Scientist: This site on a DRTGG domain-containing protein from the PVC group mixes greasy helical side chains with an arginine and an acidic loop. A binder has to cover the nonpolar surface while satisfying the polar groups around it.

The target is: MNLNHLLESARSETLWSTPDLGRAEVRHVIASDLMSDVLMVDIDHPLLLTSLVSDQALRTAHVVGAAGVLIANGKTPPDDMLDLARELGIPLARTPLSKFDAAVALGKALGK

The starting minibinder, 64 residues long, is: QKFYFSKEEFDYYFDVLFKNLAKSKSEKTKKRIVDRLVRLITQFFPDKYEGTDEFFKKIYKVIN

Predicted starting complex, target first:
């Protein structure tokens, strides 16, 4: 499924992306606030769903080669997190949904 | 300024990845972990620390 379509399923607002990055194929989501678990996920190019609004989430996403980061609970990332997303080339979005509700919506969209 | 891990954060992430590289039985999982280690190291040590070679040597010994 294309990243933009997947994000729409979770009522997402894109904060930074590009047309090419938004068309990337995404098959998997990792929902976690524990970045050591994210580091070890046995999945290529996941969408990272998290409630963290920190540079740590983006640095971890970069290390694992995530297709993007979706911030749950309607949180607003600070400007320096947006700047880092742009520098690392990682799409960043937010959703008003809780992490659980967003995970259910994303899972349904992916046929899981 | 480049956005780097702190030393504590780097040491933690390196330890997690390296321990699991040593335990891995799958070539696909090994490659994935190595790719992540490379990205971690290059993000923290872009070109200014002599210690980068030591990290790559440690990785090579485990996968050999």

Colleague: The structures and changes in binding described here are all predicted, not measured. Each design adds replacements to the best design so far and is compared with it.

Scientist: What is the verdict on E9->D, L17->I and N20->I in the binder's first helix?

Colleague: Strongly detrimental, by prediction. Originally L17 rests against target L39 and M40, N20 meets M40, and E9 grazes target Q56 and R59. The variant cannot be placed reliably, so its contacts are unknown. Beta-branched isoleucines may fit this helix poorly, but no replacement is isolated.

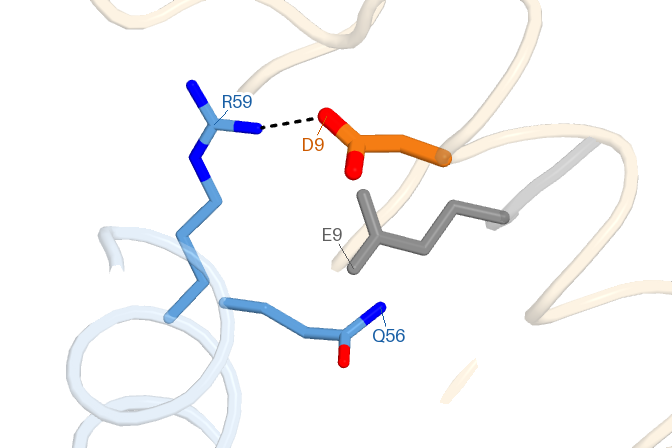
E9->D near target Q56 and R59, with the old side chain gray, the new one orange and target residues blue. Only one of the repeated predictions is pictured each time, with dashes for its possible hydrogen bonds; the text follows the consensus of the predictions, so the two can differ.

Scientist: Should Q1->R with Y13->E be avoided?

Colleague: Yes, predicted binding drops. Y13, in the first helix, lies against target L39 and hydrogen-bonds to Q56 and T60. Glutamate keeps L39 and T60 but loses Q56, and its charge may be costly beside a leucine. At the binder's tip, R1 gives up a marginal contact with target E87.

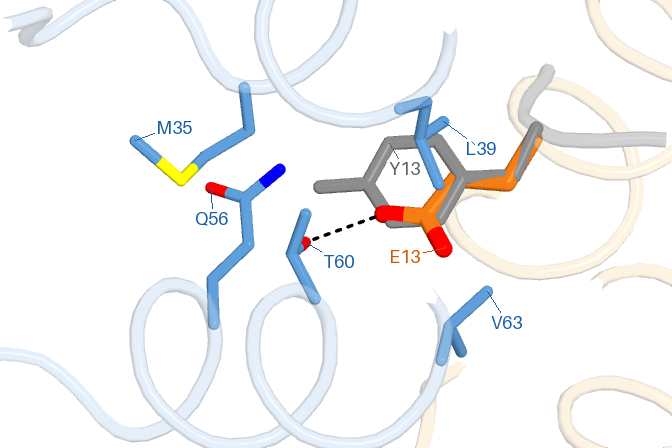
Y13->E among target M35, L39, Q56, T60 and V63.

Scientist: What do you predict for F3->Q, N20->V and T29->N?

Colleague: Complex formation is predicted to be roughly unaffected. In the binder's opening loop, Q3 loses phenylalanine's contacts with target L84 and E87 and its backbone hydrogen bond to R59. In the second helix, N29 only brushes target D42, where threonine made a hydrogen bond. V20 still meets target M40, and binder Y4 gains target L88, perhaps compensating.

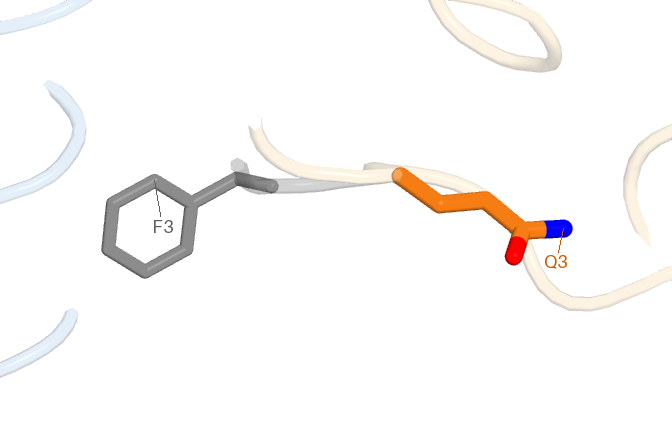
F3->Q, with the old binder laid onto the new pose and no target residue close enough to draw.

Scientist: Are E9->N, Y13->I and R36->V tolerated without loss of affinity?

Colleague: No, predicted affinity falls sharply, and no dependable pose emerges. Binder R36, in the second helix, normally hydrogen-bonds to the backbone of target L39, V41 and I43 while lying against V63 and V64. Valine has neither that reach nor those donors, and I13 lacks tyrosine's hydroxyl. Either loss could matter.

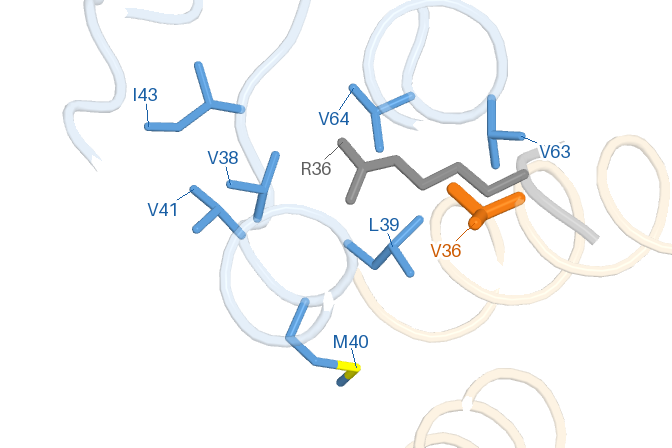
R36->V with target V38, L39, M40, V41, I43, V63 and V64.

Scientist: Are F3->W, Y13->M and Q43->D harmful or helpful?

Colleague: Neither; the prediction is roughly neutral. W3 loses phenylalanine's hold on the target. M13 trades the hydrogen bonds to target Q56 and T60 for contact with R59, keeping L39. In the second helix, D43 hydrogen-bonds to target H62, which glutamine simply leaned on. Gains and losses may cancel.

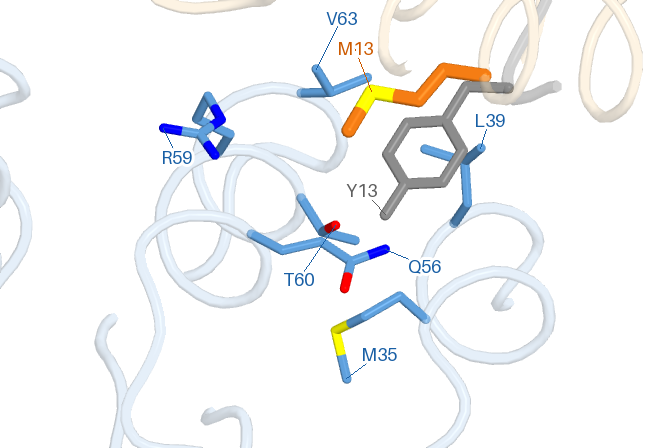
Y13->M among target M35, L39, Q56, R59, T60 and V63.

Scientist: Your verdict on Y13->F alone?

Colleague: Neutral, as modelled. The ring still touches target L39, Q56 and T60 without the hydrogen bonds, suggesting the hydroxyl is dispensable here. Elsewhere, binder F44 gains target R59, H62 and V63, while binder Y4 loses its backbone bond to R59.

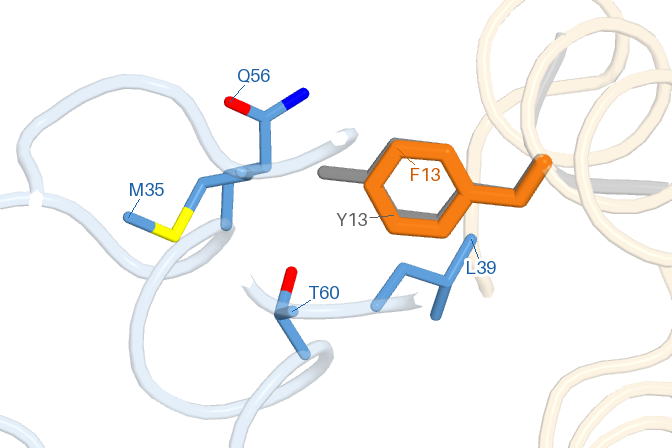
Y13->F beside target M35, L39, Q56 and T60.

Scientist: Should Y13->F combined with N20->Q and Y49->E be avoided?

Colleague: Not necessarily; predicted binding is about the same. F13 retains only target L39, while Q20 adds a hydrogen bond to the backbone of target M40. Binder loop position 49 has no lasting contact either way. The starting sequence remains the best design so far.

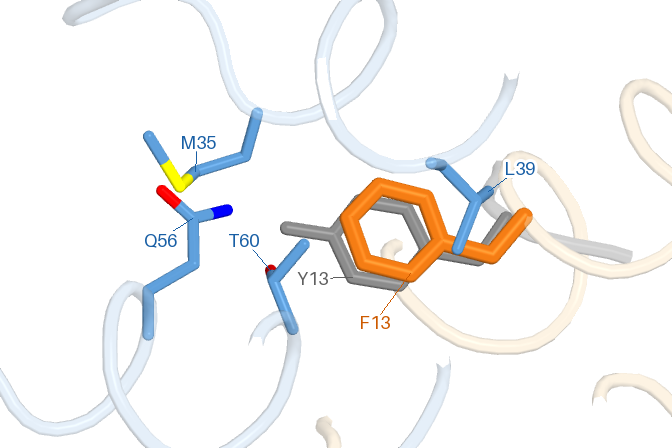
Y13->F in this combination, with target M35, L39, Q56 and T60.

Scientist: How would Q43->L affect complex formation?

Colleague: It is predicted to be favoured, and L43 is carried forward. Glutamine rests on target H62, whereas leucine reaches both H62 and R59. A histidine ring and an arginine's carbon stem both offer packing surface, which a nonpolar side chain plausibly covers better.

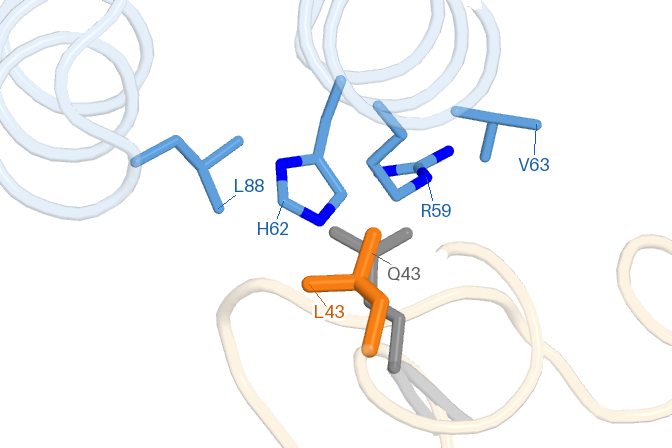
Q43->L with target R59, H62, V63 and L88.

Scientist: Does affinity hold with N20->L, R32->Y and R36->W?

Colleague: No, a large loss is predicted, with no trustworthy pose. Binder R32, in the second helix, had formed salt bridges with target D42 and D44, and binder R36 had bonded to the neighbouring target backbone. Neutral aromatics probably cannot do those jobs, though their effects are inseparable from the replacement of N20 beside target M40.

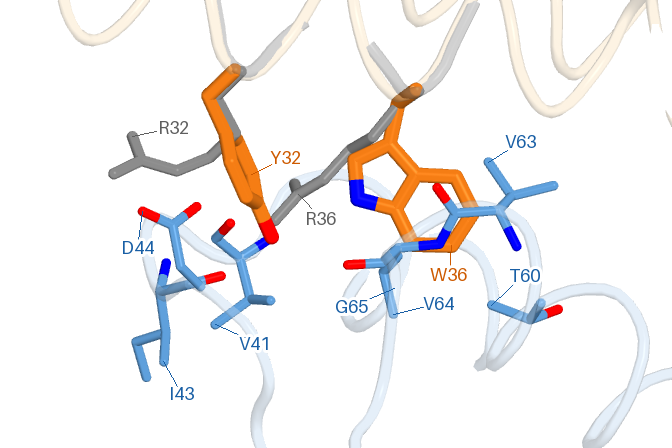
R36->W and R32->Y, laid onto the earlier design's pose, with target V41, I43, D44, T60, V63, V64 and G65.

Scientist: Do V16->I and I33->Q harm or help the complex?

Colleague: They help, by prediction, and both are kept. In the first helix, position 16 shifts from target L39 and M40 to S36 and L39. In the second, Q33 leaves target M40 to hydrogen-bond with D42, so an amide may suit this border with the acidic loop. Binder N20 gains a bond to target L39's backbone and binder R32 settles against target D44, while binder L17 loses M40. The credit belongs to the pair.

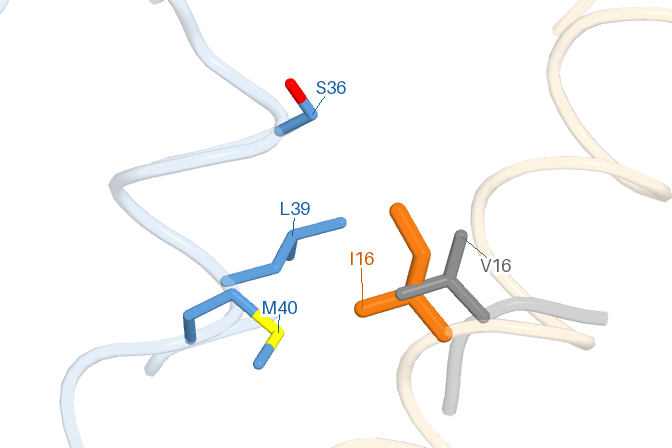
V16->I beside target S36, L39 and M40.

Scientist: And the verdict on R32->A?

Colleague: Highly detrimental to predicted binding. Arginine lies along target D42, I43 and D44, pairing with the aspartates' charges, whereas alanine scarcely reaches D42. Binder T29 also loses its hydrogen bond to D42. As the only replacement, it points to a long, positive side chain securing this loop.

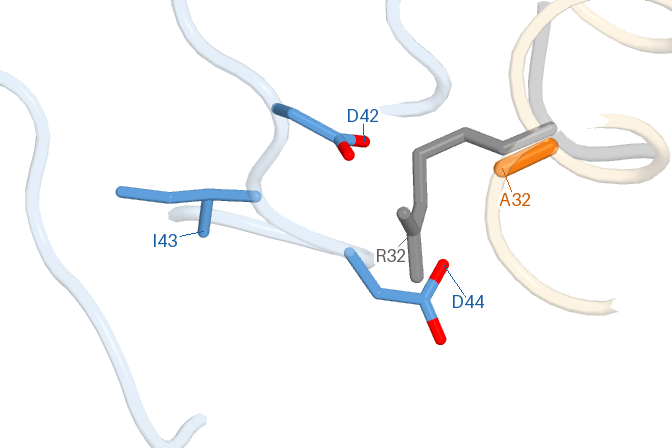
R32->A with target D42, I43 and D44.

Scientist: Should Y4->G, F5->L and T29->S be avoided?

Colleague: No, they boost predicted binding and join the best design so far. G4 skims target R59 as tyrosine did, L5 keeps R59 but releases target V63, and S29 preserves the bond to target D42. The gains lie elsewhere: binder F3 picks up a backbone bond to R59 and contact with target L88, and binder R32 bonds to D42's backbone. A less bulky, more flexible opening loop may let F3 settle.

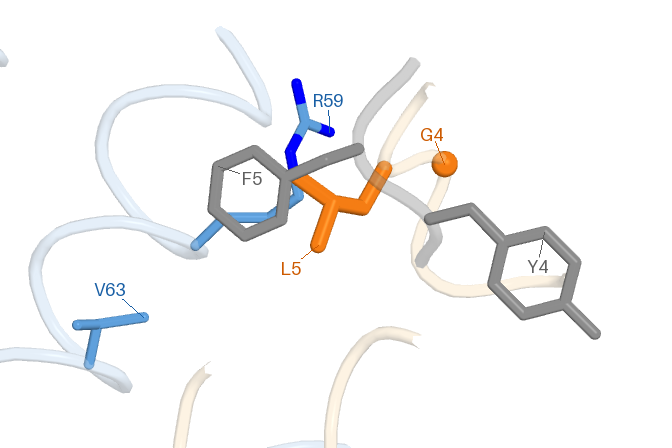
F5->L and Y4->G near target R59 and V63.

Scientist: What is the prediction for N20->M, T42->R and P46->G?

Colleague: Complex formation is expected to be favoured, so all three stay. M20 exchanges a hydrogen bond to target L39's backbone for packing against M40, a reasonable match of flexible, nonpolar chains. Binder F3 gains target E87. Binder positions 42, in the second helix, and 46, in the following loop, have no persistent target contact before or after, so contacts cannot explain any share they have.

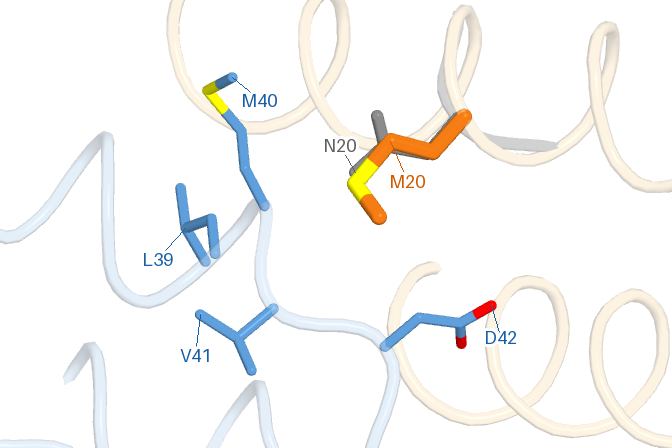
N20->M with target L39, M40, V41 and D42.

Scientist: Are K2->R, F3->M and R39->K tolerated?

Colleague: No, much of the modelled affinity is lost. In the second helix, K39 still touches target H62 and V63 but lacks arginine's hydrogen bonds to their backbone. M3 keeps the backbone bond to target R59 yet loses L84, E87 and L88, and R2 merely swaps faint contacts. Binder L5 and E9 let go of R59, and Y13 of target T60, although M20 gains target D42. The missing guanidinium and ring may both contribute.

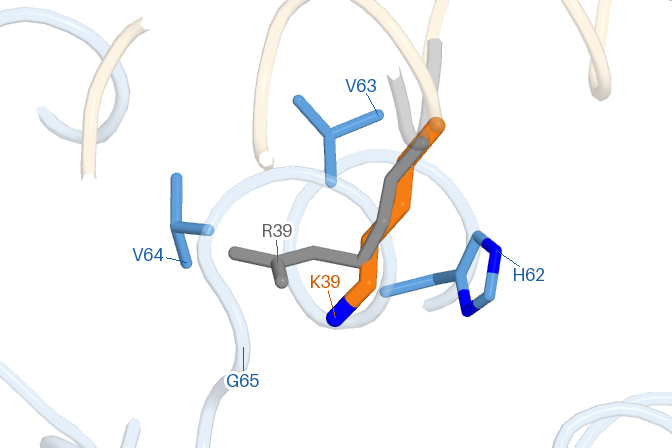
R39->K with target H62, V63, V64 and G65.

Scientist: Are Y13->M, M20->L and L43->W harmful or helpful?

Colleague: Harmful, in the prediction. M13 keeps target L39 and adds R59 and V63, but loses the bonds to Q56 and T60. L20 still meets target M40, and W43 extends onto V63 and L88. Meanwhile binder F3 loses L88 and its bond to R59, and binder L17 loses L39, despite some new contacts by F3 and Y12. Tryptophan may crowd F3; M13 also appears in a neutral design, so the blame is uncertain.

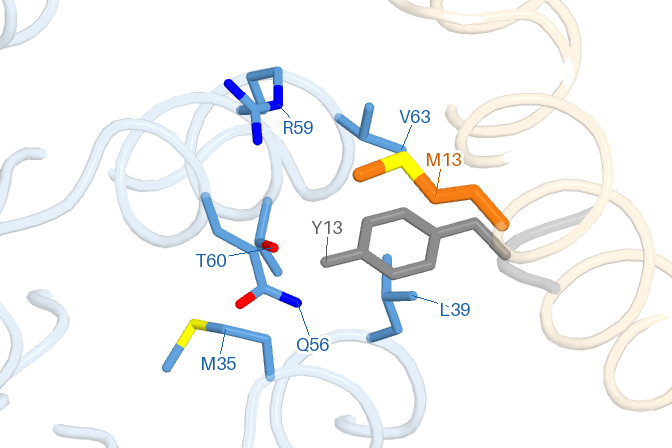
Y13->M in this combination, with target M35, L39, Q56, R59, T60 and V63.

Scientist: What is the verdict on F3->P, L5->F and F56->Y?

Colleague: Severely detrimental, as computed. P3 loses the contacts with target L84, E87 and L88 and the backbone bond to R59. Proline lacks both an aromatic ring and a backbone NH, which may explain this. F5 still meets R59, and position 56, in the third helix, engages the target in neither form. Binder K2 gains a salt bridge to target E87, and Y13 leans on target T60, apparently without making up the loss.

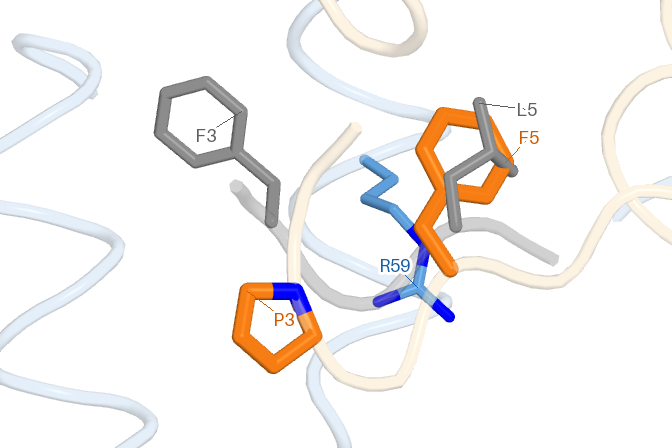
F3->P and L5->F near target R59, with the old binder laid onto the new pose.

Scientist: Which design is best overall?

Colleague: The one carrying Y4->G, F5->L, V16->I, N20->M, T29->S, I33->Q, T42->R, Q43->L and P46->G. It is predicted to bind far better than the start, with a confidently modelled interface.

Its sequence is: QKFGLSKEEFDYYFDILFKMLAKSKSEKSKKRQVDRLVRLIRLFFGDKYEGTDEFFKKIYKVIN

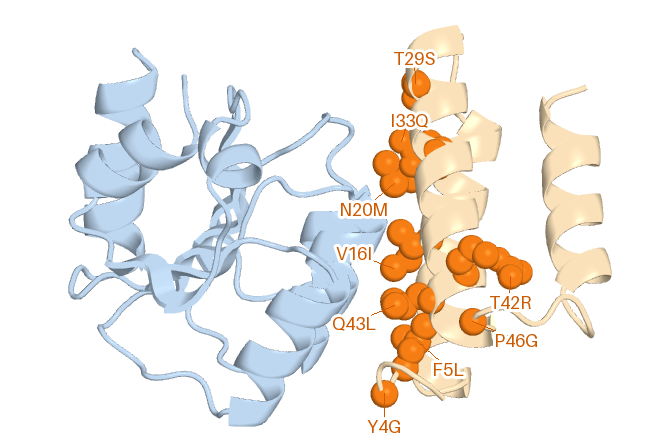
The whole final complex, with the target pale blue, the binder pale orange and side chains that differ from the start as orange spheres.

Scientist: So what does this target want from a binder?

Colleague: At the target's acidic loop, the predictions favour arginine at binder position 32, with S29 and Q33 offering hydrogen bonds to target D42. They also favour keeping binder R36 and R39, which bond to the target's backbone, though that evidence comes from combined replacements.

Over target L39 and M40 they favour largely nonpolar chains: binder I16, L17, M20 and a ring at 13. Binder L40 covers target V63, and leucine at binder 43 suits target R59 and H62, with binder E9 pairing with R59's charge. Binder F3 is replaceable in the starting design but seems to matter once it also reaches target L88 from a slimmer loop.

The predictions argue most directly against cutting binder R32 down to alanine. More tentatively, they disfavour glutamate at 13, paired isoleucines at 17 and 20, lysine at 39, tryptophan at 43, and proline or methionine at 3.